# Substitutions in a minibinder against Csx3

The target is the CRISPR-associated protein Csx3, and the binder is a helical design of 92 residues.

Target sequence: MSNIEFKINEKEDITVLEFVLPSGVINPENLKEIEPPDAVKSKFSNKLVVISGRGPIWLYCYLTHFYHVCKAIAVFDPRLQAAVVVQTHDDSHKNGDLIPIE

Starting binder: SMRRVIGELAAEVLSLYERGEADMEKLIEKVANTLDANGYTDEDINRIMDIFAEPYELIEDKDAKSFVAEVFVRAGPLLEKISREKRAAAAQ

Predicted structure:
């Protein structure tokens, strides 16, 4: 059983990448072992990817860096019921944009 | 064919990267312009990326994979801009 599990939920123009920590905990040494889905192989590199899951700040930093090749990256905030764009290669988005997610 | 064009572009980007001669911005432009010159438009971007996955998966070095992927992903918005400008010019 992995320390982290990923689920890809495709929407029309957005891919939601959900992660789950089965034990609720992940340690920094586990970064050596995690294998997030490859964006090109999984066919979402040319889309906005929304990262969603309960986890530590440094895991979000790692995943955001891992997906830097994607067209755009947003992070879901359940308090806002929206994803916040944090990186984009595309003029149709700006950092800080809120993308509603249901 | 689209597969031949994409394969040749990916190989060229990879070769320049491996030689330490790659310029990201210039390669983004080259990929978008070459796709446009071969008659591909923004409507083809999903198919282009599906085909690109083939040479992409053959790259072993993770840094090279990341570089080549970034070039192709960022070429998409540029190809979209080129396609829009051509359509606007044709409407005059």
């Amino acid at each position: 059983m992995s320390n982290i599990e990923f689920k890809i939920n495709e929407k029309e123009d957005i891919t939601v990448l959900e992660f789950v920590l089965p034990s609720g905990v992940i340690n920094p040494e586990n970064l050596k072992e995690i294998e997030p889905p490859d964006a090109v192989k999984s066919k979402f590199s040319n889309k906005l990817v929304v990262i969603s899951g309960r986890g530590p700040i440094w895991l979000y930093c790692y995943l955001t860096h891992f997906y830097h090749v994607c067209k755009a990256i947003a992070v879901f905030d359940p308090r806002l019921q929206a994803a916040v764009v944090v990186q984009t290669h595309d003029d149709s988005h700006k950092n800080g944009d809120l993308i509603p997610i249901e | 064919s689209m597969r031949r064009v994409i394969g040749e572009l990916a190989a060229e980007v990879l070769s320049l990267y491996e030689r330490g001669e790659a310029d990201m911005e210039k390669l983004i432009e080259k990929v978008a312009n070459t796709l446009d010159a071969n008659g591909y438009t923004d409507e083809d971007i999903n198919r282009i990326m599906d085909i690109f996955a083939e040479p992409y998966e053959l790259i072993e070095d993770k840094d090279a994979k990341s570089f080549v992927a970034e070039v192709f992903v960022r070429a998409g918005p540029l190809l979209e801009k080129i396609s829009r400008e051509k359509r606007a010019a044709a409407a005059q």

The site on Csx3 comprises the helical residues Val40 and Lys41 and loops bearing Asp38, Lys43, Ser45 to Lys47, His68 to Lys71 and His89 to Asp91. The binder faces it with helices 3 and 4. All structures here are modelled, and all effects on binding are computed from them rather than measured. Each mutant is compared with the parent, meaning the best design so far.

## 1. R74K

Binder Arg74, in helix 4, rests against target His89. What happens when lysine supplies the positive charge?

Predicted affinity is much lower, so arginine stays. Lys74 still touches target His89, while binder Val73 shifts from target Lys71 to Val69. Arginine's flat guanidinium group may suit the histidine ring better, though the contacts hardly explain so large a loss.

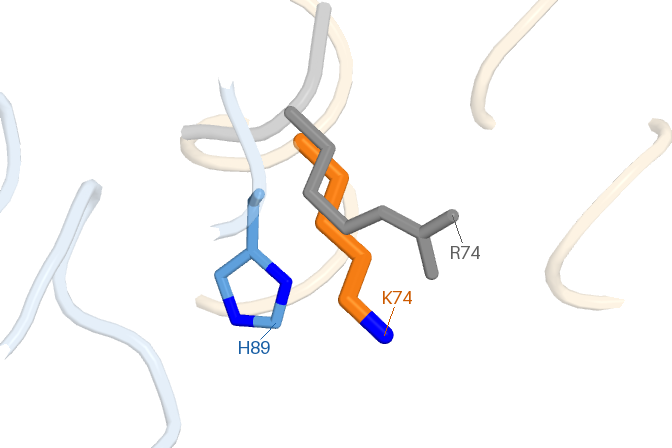
R74K beside target His89, with the old side chain gray, the new one orange and the target's residues blue. Each close-up shows one of several predicted models, with close polar atoms joined by dashes; the text goes by what most predictions agree on, which may be fewer bonds.

## 2. N46D and E70V

Binder Asn46, in helix 3, hydrogen-bonds to the target's own Asn46. Binder Glu70, in helix 4, only grazes target His68, Val69 and His89. How do aspartate and valine fare in their places?

The pair is predicted to improve binding, and this mutant becomes the parent. Asp46 keeps the hydrogen bond, and Val70 settles against target Val69. That hydrophobic contact is a plausible source of the gain, but neither substitution is tested alone.

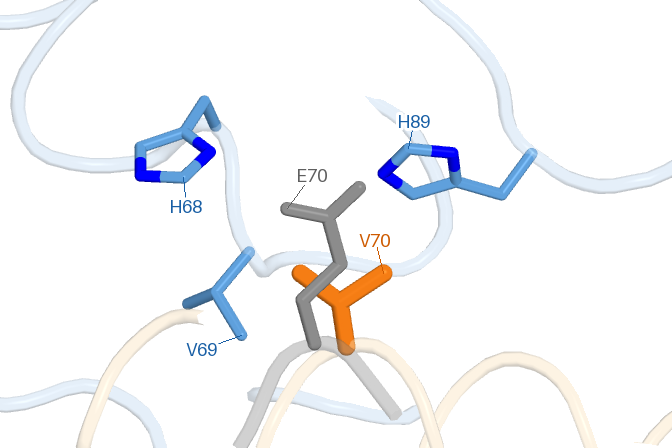
E70V with target His68, Val69 and His89.

## 3. M49L

Binder Met49, in helix 3, lies against target Asn46. What does a branched leucine do here?

It is expected to hurt, and the parent is kept. Leu49 still meets target Asn46. Elsewhere, binder Arg74 gains a hydrogen bond to target His89, and binder Val73 loses target Lys71. Methionine's flexibility may let the helices seat more comfortably.

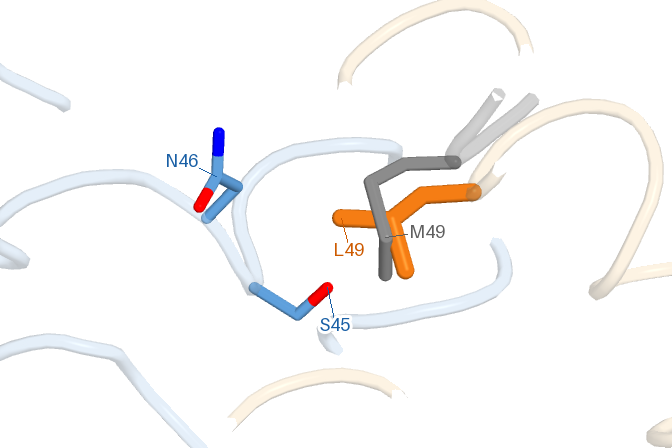
M49L near target Ser45 and Asn46.

## 4. I45Y

Binder Ile45, in helix 3, has only marginal contact with target Asn46. What follows from a larger, aromatic side chain?

Tyrosine is predicted to impair binding and is dropped. Its contact with target Asn46 is just as marginal, so the interface offers no clear explanation. The ring may fit the binder's own helices less well.

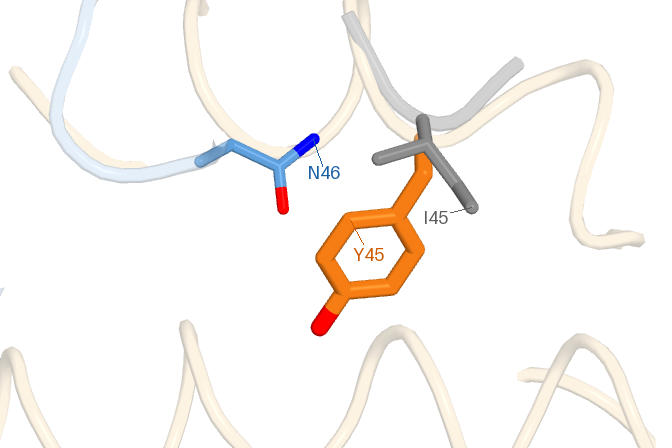
I45Y beside target Asn46.

## 5. M49L and S66L

Binder Met49 touches target Asn46, while binder Ser66, in helix 4, hydrogen-bonds to target His68. What if both become leucine?

The mutant is predicted to be strongly deleterious, and neither substitution is kept. Each leucine touches the same partner as before, but the hydrogen bond disappears and binder Val73 again loses target Lys71. Since M49L alone costs less, S66L probably adds harm by removing the histidine's polar partner.

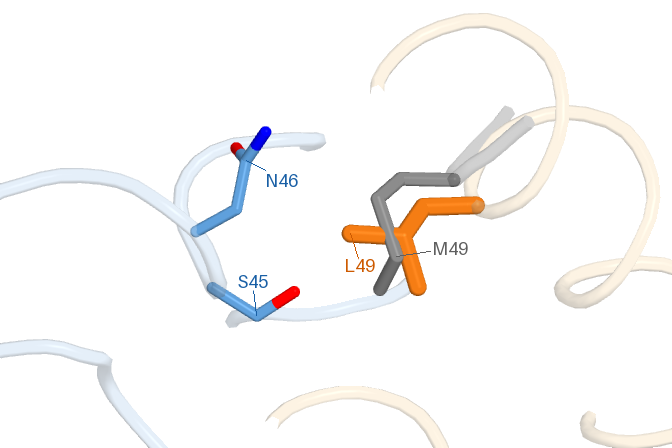
M49L in the double mutant, with target Ser45 and Asn46.

## 6. S66D

Binder Ser66 offers target His68 a small, neutral hydrogen-bonding group. How does a carboxylate compare?

Predicted affinity is higher, and S66D joins the parent. Asp66 preserves the hydrogen bond while also fitting against target His68 and Val69. Aspartate is a good acceptor for a histidine NH, so it probably adds contact without sacrificing the polar pairing that leucine cannot make.

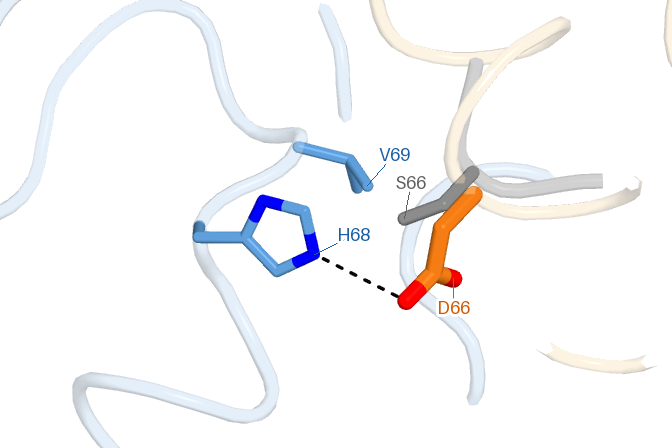
S66D with target His68 and Val69.

## 7. V73I

Binder Val73, in helix 4, nestles against target Ser45 and Lys71. What difference does an extra carbon make?

It is expected to hurt badly, so valine remains. Ile73 keeps those partners and reaches target Val69, and binder Glu57 moves away from the like-charged target Asp38. These changes look harmless, but the space may be too tight to take isoleucine without displacing the binder.

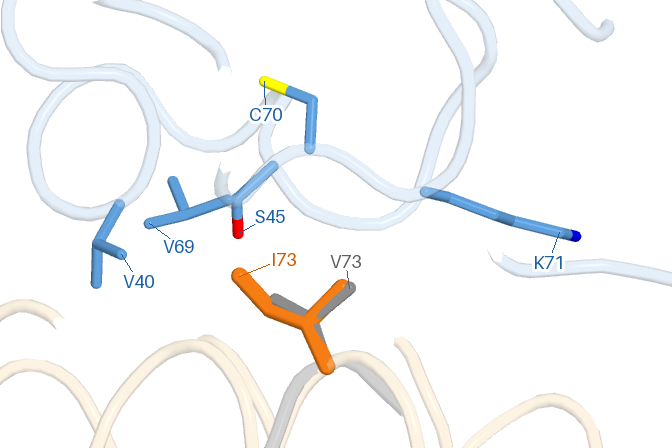
V73I among target Val40, Ser45, Val69, Cys70 and Lys71.

## 8. A53F

Binder Ala53, in helix 3, just brushes target Val40. What is the effect of adding a phenyl ring?

The substitution is predicted to be deleterious and is set aside. Phe53 contacts target Val40 and Lys41, but binder Glu57 draws away from target Asp38 and Lys41, and binder Asp66 loses target Val69. The ring seems to gain its contacts at the expense of the wider fit.

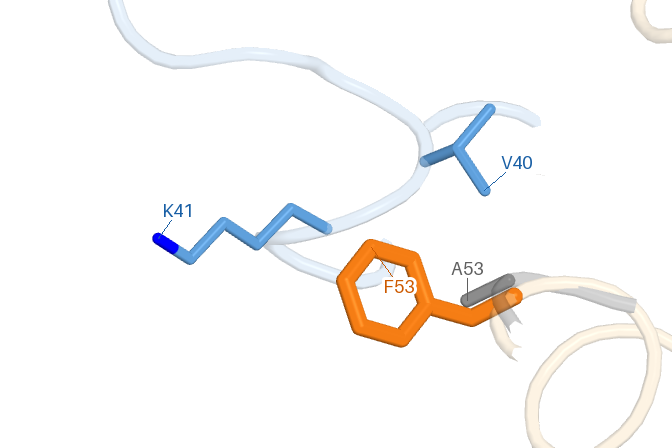
A53F beside target Val40 and Lys41.

## 9. P77V

Binder Pro77 sits within helix 4 and touches target Asp90. How does valine fare there?

It is expected to help, and the mutant becomes the parent. Val77 contacts target Lys71 as well as Asp90. Binder Glu80 gains a salt bridge to that lysine, and binder Ile45 closes onto target Asn46. Replacing proline restores a backbone NH, which may regularize the helix and position its side chains better.

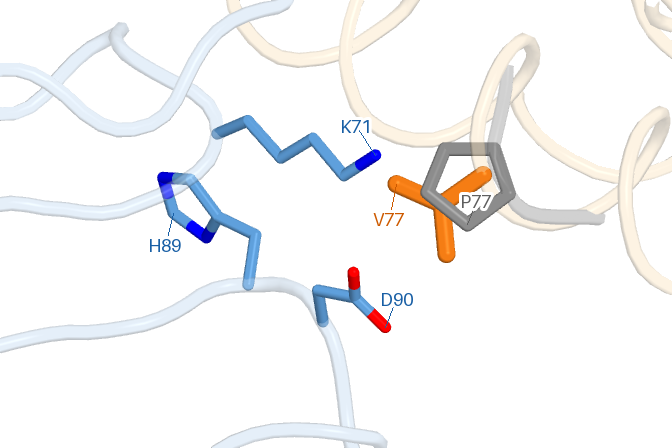
P77V with target Lys71, His89 and Asp90.

## 10. D50W and V73S

Binder Asp50, in helix 3, lies against target Lys43, and binder Val73 against target Ser45 and Lys71. What results from a bulky tryptophan at the first position and a small serine at the second?

Predicted affinity is lower, and the parent stands. Trp50 still touches target Lys43. Ser73 contacts target Val69 and hydrogen-bonds to the target backbone at Ser45 and Val69, and binder Arg74 gains hydrogen bonds too. However, binder Asp46 loses a salt bridge it makes with target Lys47 in the parent, and binder Asp66 loosens against target His68 and Val69. The new bonds may not repay the cost of burying polar groups, though either substitution could be responsible.

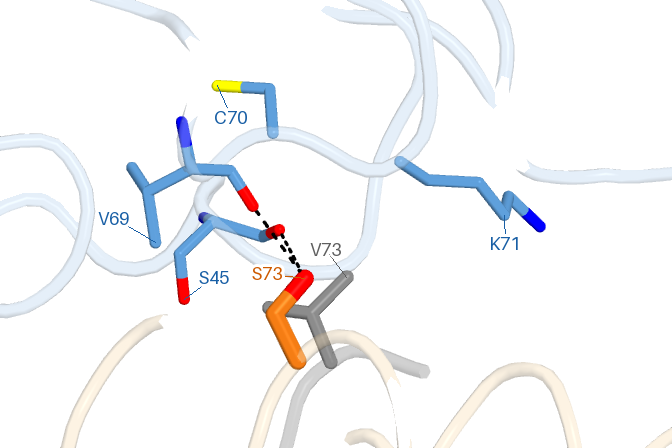
V73S among target Ser45, Val69, Cys70 and Lys71.

## 11. E57R

Binder Glu57, in helix 3, touches target Lys41 and lies near the negative target Asp38. What does reversing its charge do?

The reversal is predicted to be neutral and is not adopted. Arg57 still touches target Lys41 and removes the pairing of acids, but binder Lys65 now approaches that same lysine. One repulsion may simply replace another.

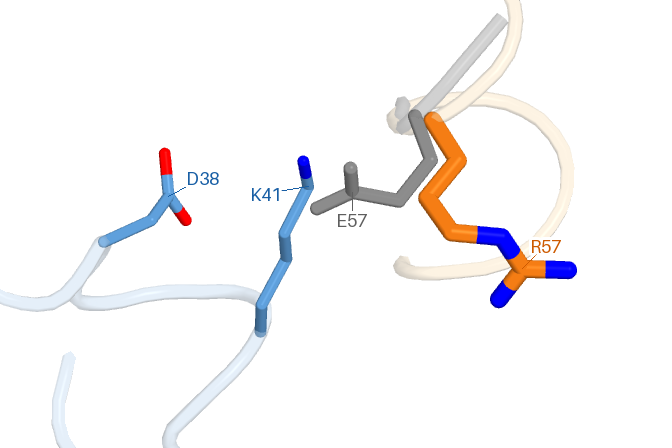
E57R with target Asp38 and Lys41.

## 12. F52Y and Y56I

Binder Phe52 and Tyr56, in helix 3, both cover target Val40, and Tyr56 also touches and hydrogen-bonds to target Asp38. What if the first gains a hydroxyl and the second becomes isoleucine?

Together they are predicted to impair binding severely, and both are discarded. Each still contacts target Val40, and Tyr52 hydrogen-bonds to target Ser45, but Ile56 does not reach target Asp38. The salt bridges to target Lys47 and Lys71 also vanish. Losing Tyr56 is a plausible cause, although this mutant cannot separate the substitutions.

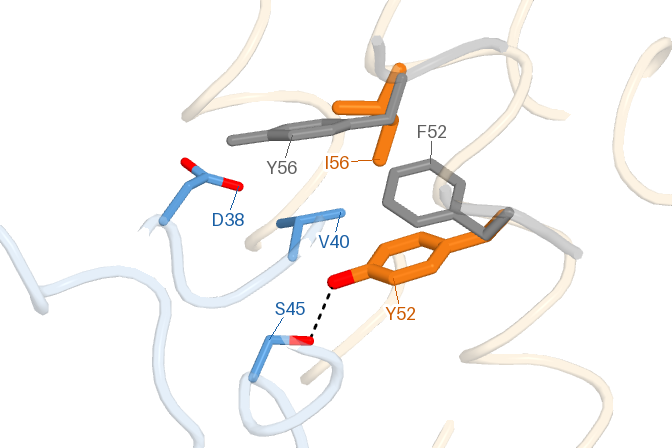
F52Y and Y56I with target Asp38, Val40 and Ser45.

## 13. Y56E

Binder Tyr56 spans target Asp38 and Val40. What happens when it alone changes, to glutamate?

Predicted affinity is far lower, so tyrosine stays. Glu56 makes no lasting target contact, binder Asp46 loses its salt bridge, and binder Glu57 leaves target Lys41, although binder Lys62 now meets target Phe66. A carboxylate is probably repelled by target Asp38 and is poor cover for the hydrophobic valine nearby.

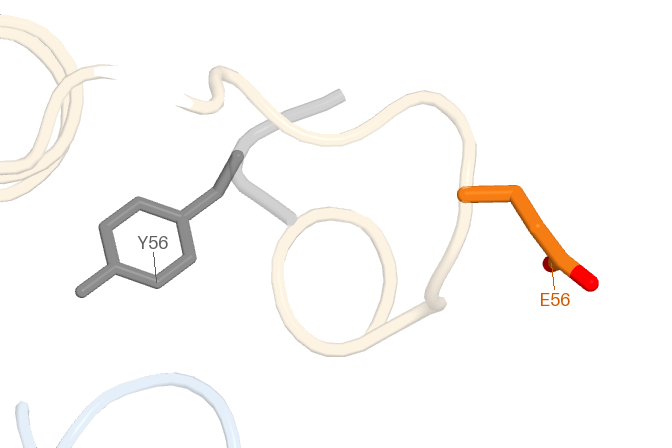
Y56E, with the old binder laid onto the new pose and no target residue near enough to draw.

## 14. V73K

Binder Val73 presents a compact, nonpolar surface to target Ser45 and Lys71. How does a long, charged lysine compare?

Lysine is predicted to be highly deleterious and is rejected. The mutant cannot be placed reliably on the target, so its contacts are uncertain. Crowding would agree with the isoleucine result, and repulsion from target Lys71 may add to it.

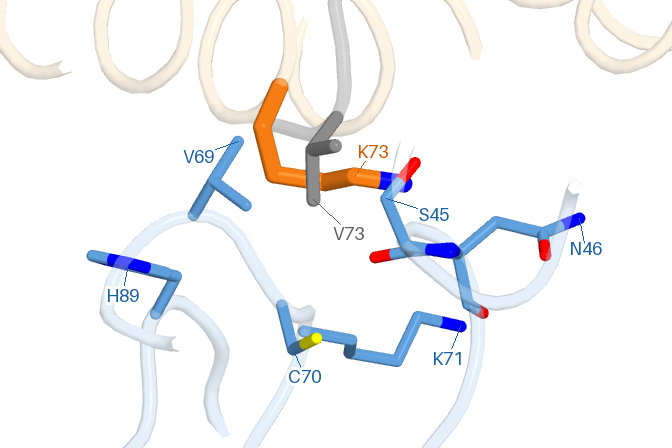
V73K with target Ser45, Asn46, Val69, Cys70, Lys71 and His89.

## 15. F52L

Binder Phe52 leans on target Val40. What comes of trading its ring for leucine?

Predicted affinity is about the same, and the parent keeps phenylalanine. Leu52 has no persistent contact with the target, which suggests that this ring contributes little while binder Tyr56 is present.

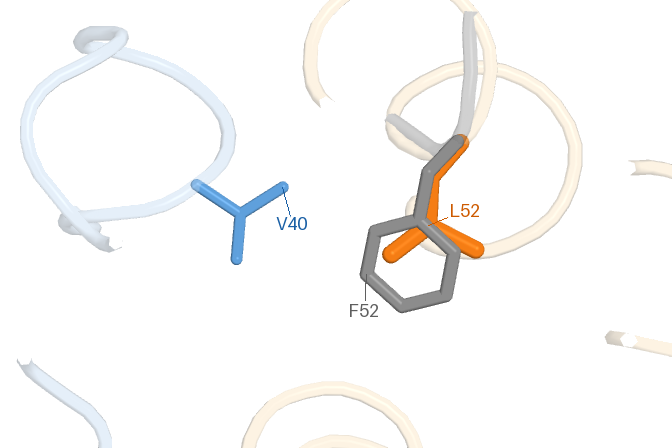
F52L near target Val40.

## 16. E57D

Binder Glu57 lies against target Lys41, close to target Asp38. What does a shorter acid do?

It is expected to make little difference, and glutamate stays. Asp57 keeps the lysine contact and is no longer near target Asp38. Together with E57R, this suggests that the neighbouring negative charges cost little.

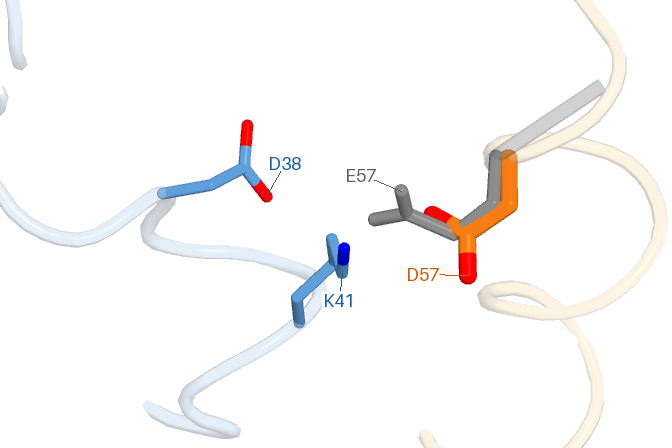
E57D with target Asp38 and Lys41.

## 17. E29R

Binder Glu29, in helix 2, has no regular partner on the target. Does a positive charge here alter the prediction?

The substitution is predicted to be neutral and is not carried forward. Arg29 finds no partner either, presumably because it lies outside the binding face.

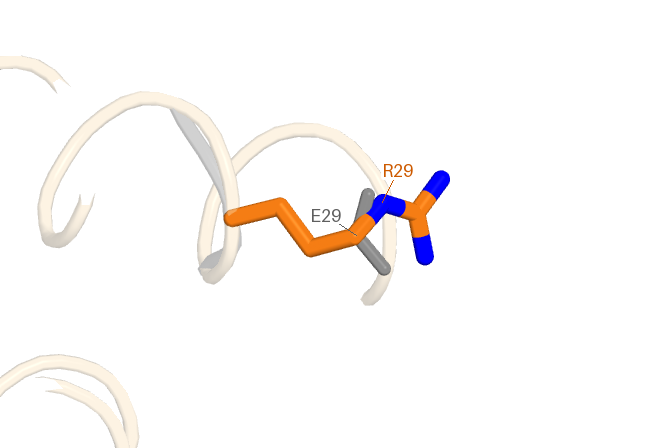
E29R, with no target residue close enough to show.

## 18. K81T

Binder Lys81, in helix 4, forms a salt bridge with target Asp91. What happens with a short, uncharged threonine?

Predicted affinity is essentially unchanged, and the parent is retained. Thr81 loses the bridge and gains nothing in its place. The ion pair may be exposed to water, where such interactions often add little.

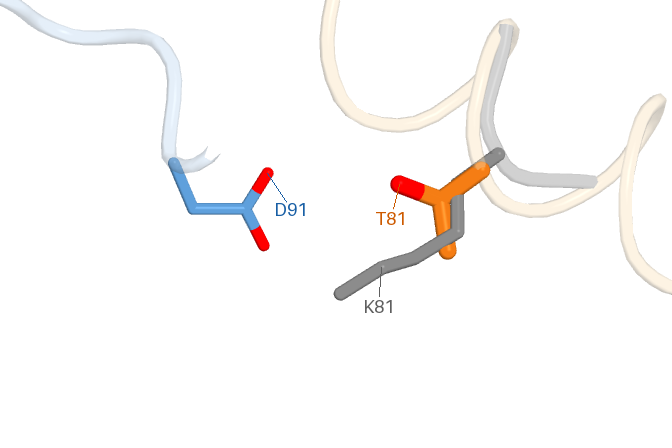
K81T near target Asp91.

## What Csx3 wants from a binder

The best design is the mutant from step 9, carrying N46D, S66D, E70V and P77V. Its predicted affinity is far higher than that of the starting binder, and its interface is modelled with confidence.

Final binder: SMRRVIGELAAEVLSLYERGEADMEKLIEKVANTLDANGYTDEDIDRIMDIFAEPYELIEDKDAKDFVAVVFVRAGVLLEKISREKRAAAAQ

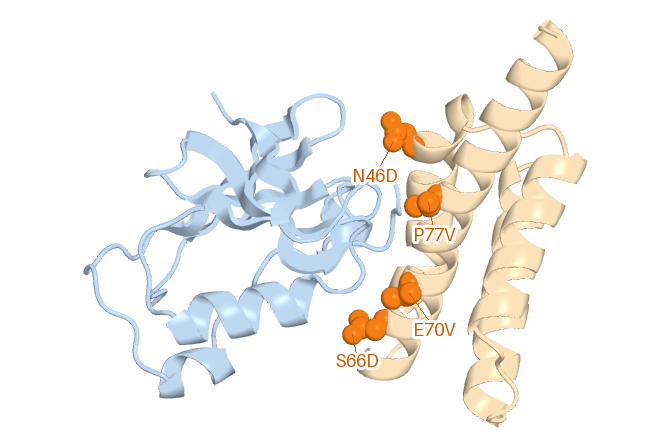
The final complex, with the target pale blue, the binder pale orange and the side chains that differ from the start as orange spheres.

On binder helix 4, the predictions favor a small hydrogen-bond acceptor, Asp66, facing target His68, and Arg74 against target His89. They also favor compact nonpolar side chains: Val73 at target Ser45 and Lys71, Val77 at target Lys71 and Asp90, and Val70 at target Val69, although the last is tested only alongside Asp46.

On binder helix 3, they favor Tyr56, whose ring and hydroxyl suit target Val40 and Asp38, and flexible Met49 beside target Asn46. Binder Asp46 supplies a polar partner for target Asn46 and Lys47.

The predictions disfavor added aromatic bulk at binder positions 45 and 53, an acid at 56, larger side chains at 73 and probably leucine at 66. Even the conservative M49L, V73I and R74K are expected to hurt, whereas F52L and the substitutions tried at binder positions 29, 57 and 81 appear tolerated. Overall, the modelled interface seems to reward a close match of shape and polarity more than extra contact.